# Designing a minibinder for chorismate mutase

The target is a chorismate mutase from Alphaproteobacteria, an enzyme that converts chorismate to prephenate on the way to phenylalanine and tyrosine.

Target sequence: MIGWRQPACLCLLIAGTATSAQADLFDLIDSRLEWMQDVAAFKHANDRPVEDLEREKVVIDKTLEQAALAGVDPDSAQLFFEAQIEAAKEIQSCWIERWTEDQTSVPESYADLTTEVRPALLDLGGQILDTLSDQPPVSTASQADFLDTVNVECLSDDSRAELFDSLTKVKHAQ

Starting binder, 68 residues: NNGGEEDDEENEKIKKILDPIIKEGQAAVDELEKELEKKSGEEAEKIQAILKPMKKILMKLIQFLLLL

The site is mostly helical. One stretch of the target supplies Arg55, Val58, Val59, Lys62, Glu65, Gln66 and Leu69, and another supplies Arg118, Pro119 and Leu122, so charged and hydrophobic side chains sit close together. The binder meets this surface with two helices.

Every structure and outcome here comes from prediction rather than measurement. Each mutant is made from the best design so far, the incumbent, and compared with it.

Mutant 1. Q63E/L65I changes two residues in the binder's second helix. Gln63 only grazes the target's Gln66, Leu122 and Asp123, and Leu65 just reaches its Lys62. When binding to the target is modelled, the result is a gain over the starting design, and this mutant becomes the incumbent. Ile65 now rests against Lys62, while Glu63 stays in light contact with Gln66 and Leu122. Isoleucine may fit the hydrocarbon stem of the lysine better, though neither replacement is tested alone.

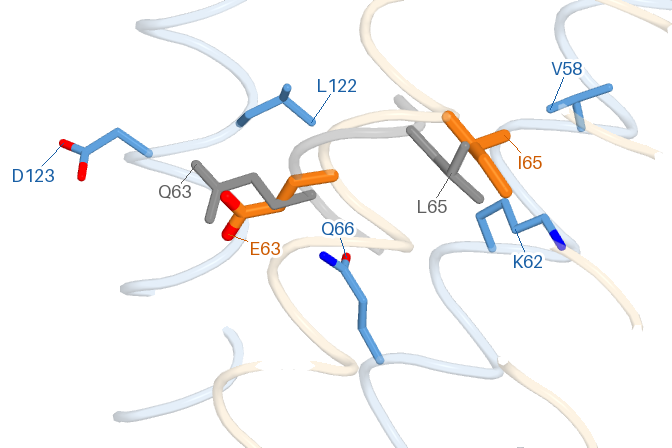
Q63E/L65I near the target's Val58, Lys62, Gln66, Leu122 and Asp123, with old side chains in gray, new ones in orange and target residues in blue. The close-ups each come from a single predicted structure, whose polar contacts are dashed; the text counts only contacts that most of the models share.

Mutant 2. E63N/L66F alters the binder's lightly engaged Glu63 along with Leu66, which nestles among the target's Val59, Lys62 and Leu122 and makes a backbone hydrogen bond to Arg55. With these replacements, the predicted complex seems far more loosely bound, and the incumbent stays. No reliable pose emerges. A phenyl ring may be too bulky for the space leucine fills, but Asn63 could also be responsible.

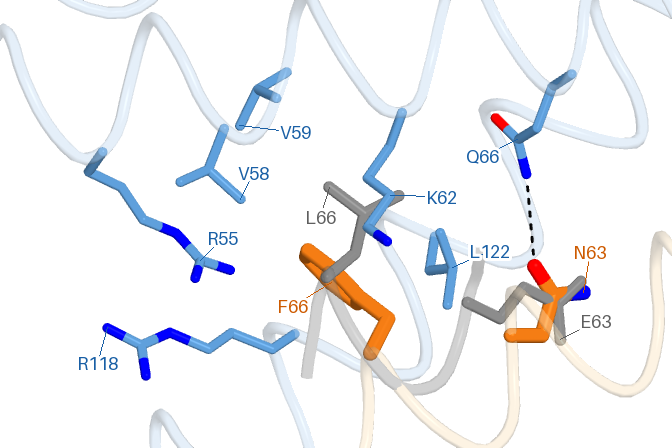
E63N/L66F with the target's Arg55, Val59, Lys62, Gln66 and Leu122.

Mutant 3. D19N removes the charge from Asp19, in the binder's first helix, which forms a salt bridge with the target's Lys62. The prediction suggests that this mutant binds about as strongly as the incumbent, so it is not kept. Asn19 hydrogen-bonds to the same lysine, and a neutral polar partner apparently serves as well as a charged one.

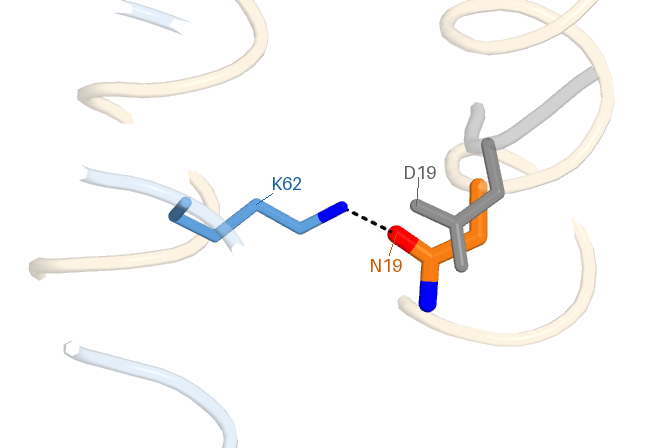
D19N beside the target's Lys62.

Mutant 4. M59V/E63H returns to the second helix, where the binder's Met59 lies across the target's Gln66, Leu69 and Ala70, and Glu63 brushes Gln66 and Leu122. Assessed for binding, the mutant is predicted to hold the target much less strongly than the incumbent, and it is dropped. Its placement is uncertain. Valine is shorter than methionine and less suited to a helix, which may matter, but its effect cannot be separated from that of the histidine.

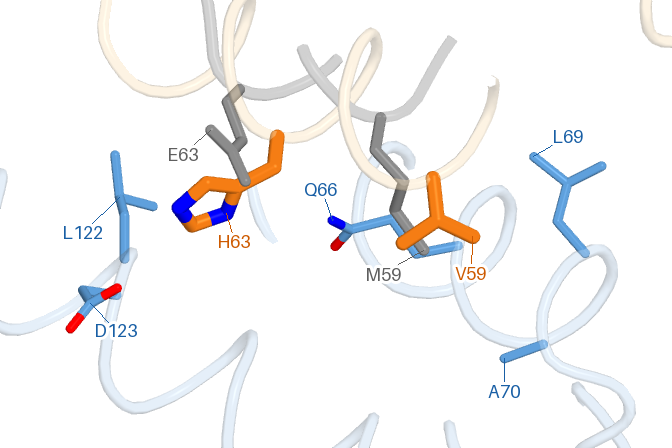
M59V/E63H with the target's Gln66, Leu69, Ala70, Leu122 and Asp123.

Mutant 5. D19Q/M59T replaces both the aspartate paired with the target's Lys62 and the methionine covering its Gln66, Leu69 and Ala70. The computed result for binding is a large loss relative to the incumbent, which remains in place. There is no trustworthy pose to inspect. Since position 19 tolerates a similar amide, suspicion falls on the short, polar threonine, although glutamine is not cleared.

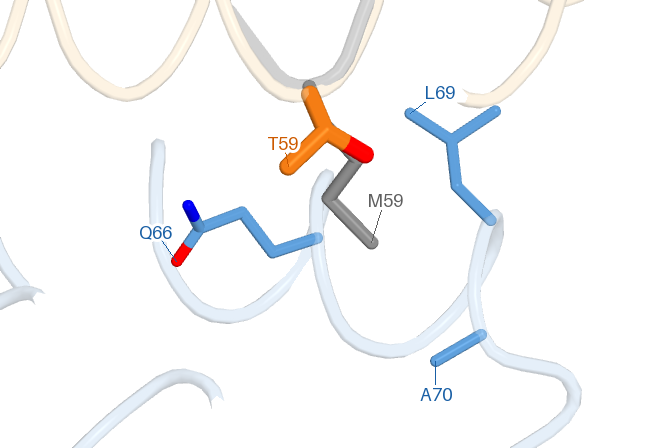
M59T, laid onto the earlier design's pose, with the target's Gln66, Leu69 and Ala70.

Mutant 6. I62N puts an amide in place of the binder's Ile62, a second-helix residue that sits against the target's Lys62, Glu65 and Gln66. With I62N, the modelled complex seems much more loosely bound, so isoleucine stays. This one replacement leaves the binder without a dependable pose. All three target residues have polar tips, but isoleucine probably uses the carbon chains beneath them, which asparagine would cover poorly.

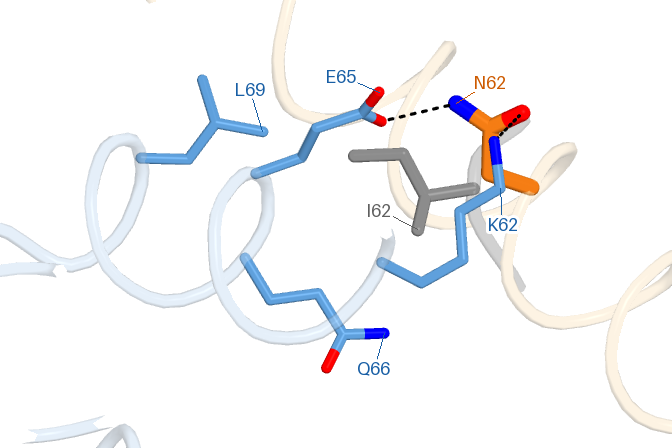
I62N among the target's Lys62, Glu65, Gln66 and Leu69.

Mutant 7. I65V/L68V trims two binder side chains: Ile65, which leans on the target's Lys62, and the terminal Leu68, which skims its Arg55 and Arg118. It seems from the prediction that this mutant binds far less strongly than the incumbent, and it is discarded. Its contacts cannot be assigned with confidence. Valine may lack the necessary reach at one position or both.

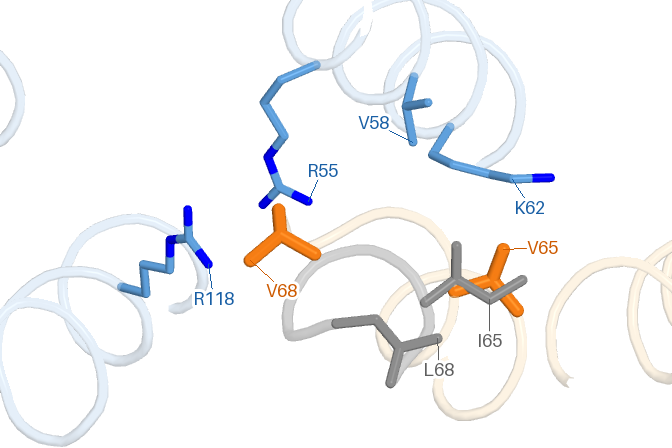
I65V/L68V, superimposed on the earlier design's pose, with the target's Arg55, Val58, Lys62 and Arg118.

Mutant 8. E5D/L66A shortens the binder's Glu5, which has no lasting target contact, and Leu66, which fits among the target's Val59, Lys62 and Leu122. On assessment, the mutant is expected to bind much more weakly than the incumbent, and neither replacement is retained. No convincing pose is found. The likelier cause is alanine leaving that largely hydrophobic space unfilled, though it is not tested alone.

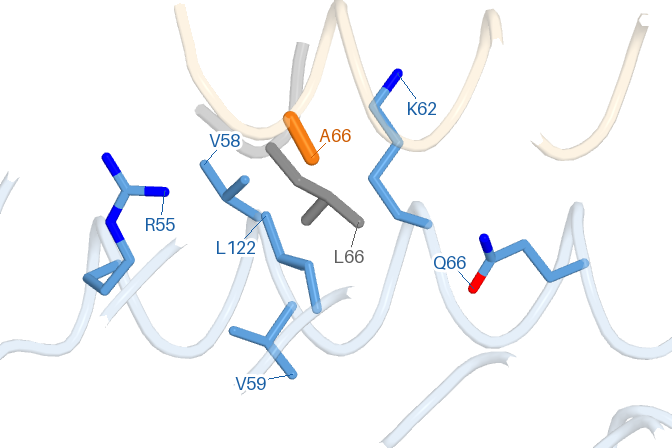
L66A with the target's Arg55, Val58, Val59, Lys62, Gln66 and Leu122.

Mutant 9. Q26L puts a hydrophobic side chain in the binder's first helix, where Gln26 lies against the target's Glu65. Predicted binding shows a large gain over the incumbent, and the mutant takes its place. Leu26 keeps the Glu65 contact and also reaches the target's Leu69. It probably extends the hydrophobic cluster that the second helix already forms around Leu69, so that both helices enclose the same residue.

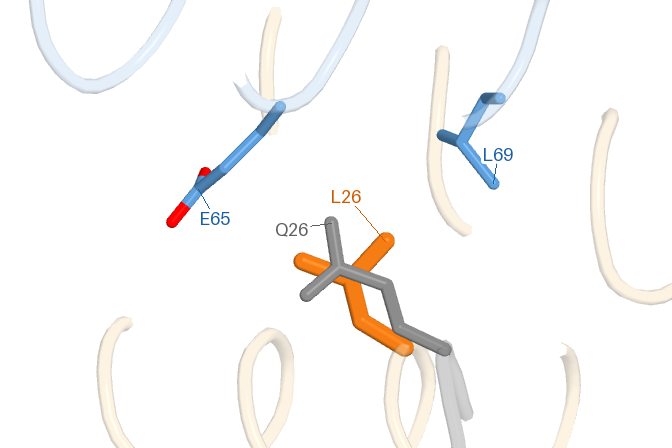
Q26L beside the target's Glu65 and Leu69.

Mutant 10. D7Q/E45A removes an acidic residue from each binder helix, neither in steady contact with the target. With this pair, the predicted complex seems about as tightly bound, and the incumbent is unchanged. Gln7 and Ala45 likewise make no lasting contact, which probably explains the small effect.

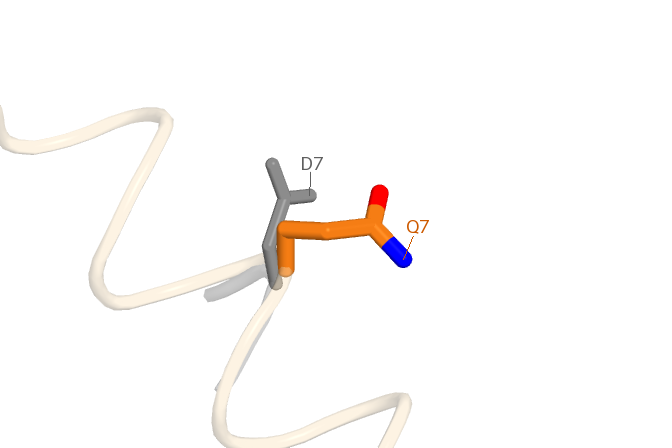
D7Q, with no target residue near enough to be drawn.

Mutant 11. E63V replaces the binder's Glu63, which in the current incumbent has settled against the target's Leu122. This mutant appears, as modelled, to bind far less strongly, so glutamate stays. Val63 only grazes Gln66 and Leu122. Elsewhere, the binder's Leu66 picks up the target's Val58, but Leu68 loses the backbone hydrogen bond it now makes to the target's Arg118. A longer, helix-friendly side chain may be needed to seat this end of the binder, and hydrophobicity alone does not seem enough.

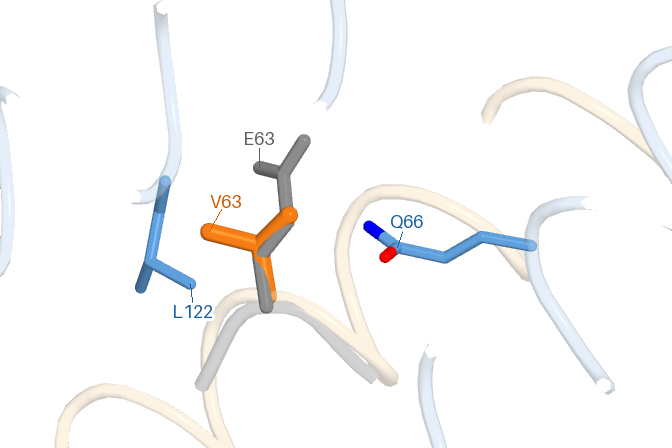
E63V with the target's Gln66 and Leu122.

Mutant 12. K15M/D19N changes two first-helix residues: Lys15, which just reaches the target's Val58, and Asp19, the salt-bridge partner of its Lys62. Evaluated against the target, the mutant is predicted to bind more strongly than the incumbent, and both replacements are carried forward. Met15 presses against Val58, and Asn19 hydrogen-bonds to Lys62. Because D19N alone makes little difference in an earlier background, the gain probably comes from giving the valine a flexible, nonpolar partner.

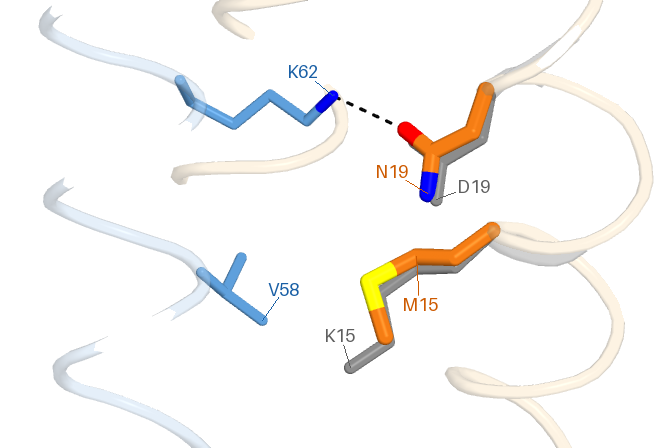
K15M/D19N beside the target's Val58 and Lys62.

Mutant 13. L68Y places an aromatic ring on the binder's last residue, where leucine makes a backbone hydrogen bond to the target's Arg118. The result for computed binding is a large loss relative to the incumbent, which keeps its leucine. Tyr68 merely brushes Arg55 and Arg118, the hydrogen bond is gone, and the binder's Glu63 no longer sits snugly on the target's Leu122. The larger ring may displace the chain end, which would explain how a side-chain replacement costs a backbone interaction.

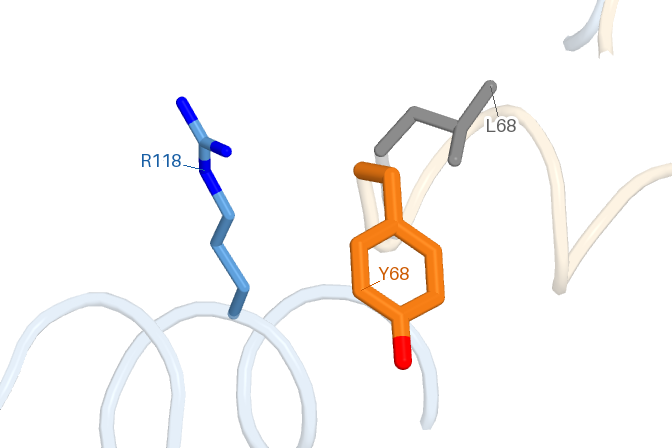
L68Y near the target's Arg118.

Mutant 14. D30A replaces Asp30, a residue in the binder's first helix with no persistent target contact. With D30A, the modelled complex seems about as tightly bound as before, and the replacement is not adopted. Ala30 does not engage the target either. Alanine generally favors helices, but that brings no evident benefit here.

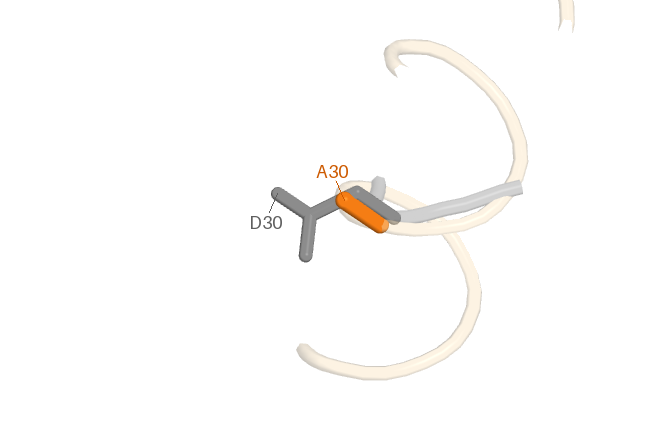
D30A, with no target residue within drawing distance.

Mutant 15. K55R/I62Y enlarges two second-helix residues: Lys55, which rests on the target's Leu69, and Ile62, which contacts its Lys62, Glu65 and Gln66. The prediction suggests much weaker binding than for the incumbent, and the mutant is set aside. Arg55 of the binder still meets Leu69, but Tyr62 keeps only Lys62, and the pose shifts. The binder's Met59 and Leu66 gain contacts with Glu65 and Val58, respectively, while Asn19 loses its hydrogen bond and both Leu26 and Leu58 leave Leu69. Tyrosine plausibly wedges the surfaces out of register, though the arginine may contribute.

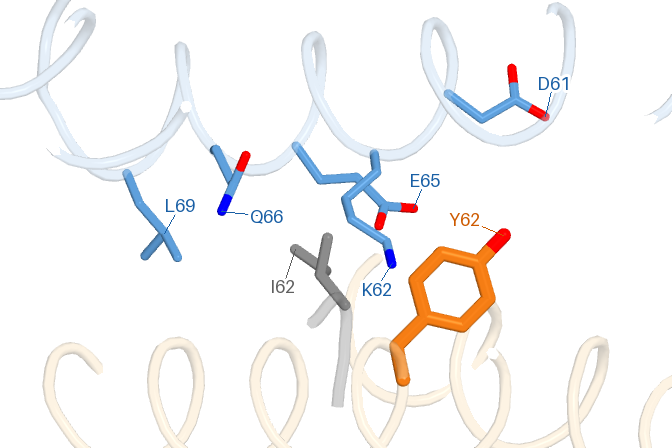
I62Y among the target's Asp61, Lys62, Glu65, Gln66 and Leu69.

Mutant 16. K46M replaces a lysine in the binder's second helix that has no stable contact with the target. When binding is assessed, the mutant is predicted to hold on about as strongly as the incumbent, which stays. Met46 also remains out of steady contact. The binder's Asn2 gains a contact with the target's Phe42, a change that the contacts at position 46 do not explain.

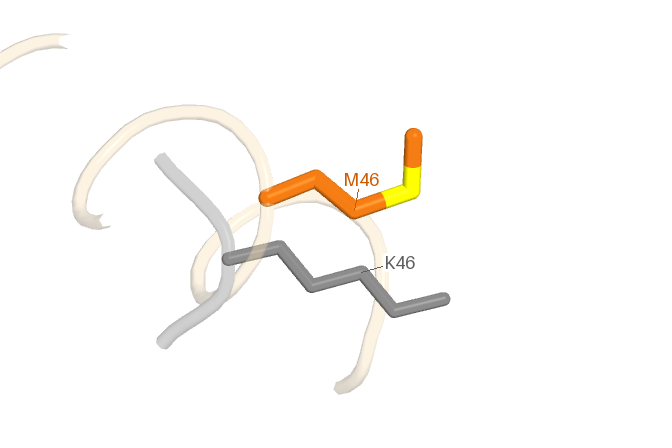
K46M, with no target residue close enough to show.

The best design overall is mutant 12, which carries K15M/D19N/Q26L/Q63E/L65I. It is predicted to bind far better than the starting design, and its interface is modelled with confidence.

Final sequence: NNGGEEDDEENEKIMKILNPIIKEGLAAVDELEKELEKKSGEEAEKIQAILKPMKKILMKLIEFILLL

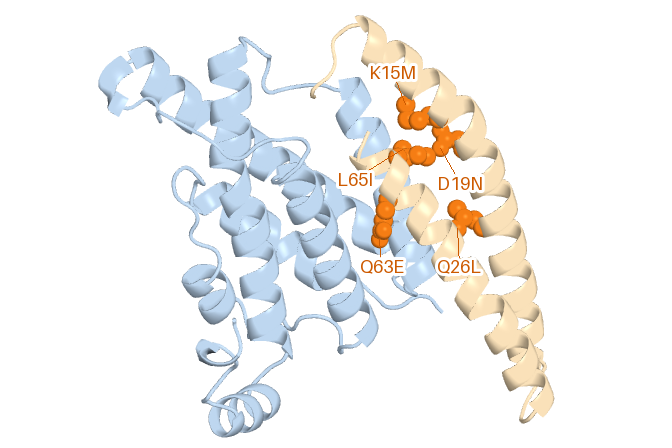
The whole final complex, with the target in pale blue, the binder in pale orange and the side chains that differ from the start as orange spheres.

For this target, the predictions favor well-fitted hydrophobic side chains, even against residues with charged tips. The binder's Leu26, Leu58 and Met59, joined by Lys55, surround the target's Leu69. Its Ile62 and Ile65 lie against the target's Lys62, Leu66 fits between Val59 and Leu122, and Leu67 covers Arg118, Pro119 and Leu122. On the first helix, they favor leucine at 26 and probably methionine at 15, each facing a hydrophobic target residue.

Among the binder's polar residues, the predictions accept aspartate or asparagine at 19 as a partner for the target's Lys62, and prefer glutamate to valine at 63. They also favor a terminal leucine that preserves the backbone hydrogen bond to the target's Arg118. They argue against asparagine at binder position 62 and tyrosine at 68. Paired replacements suggest, less directly, avoiding aromatic rings at 62 and 66 and shorter side chains at 59, 65, 66 and 68. Replacements away from the interface, at 7, 30, 45 and 46, offer little predicted gain.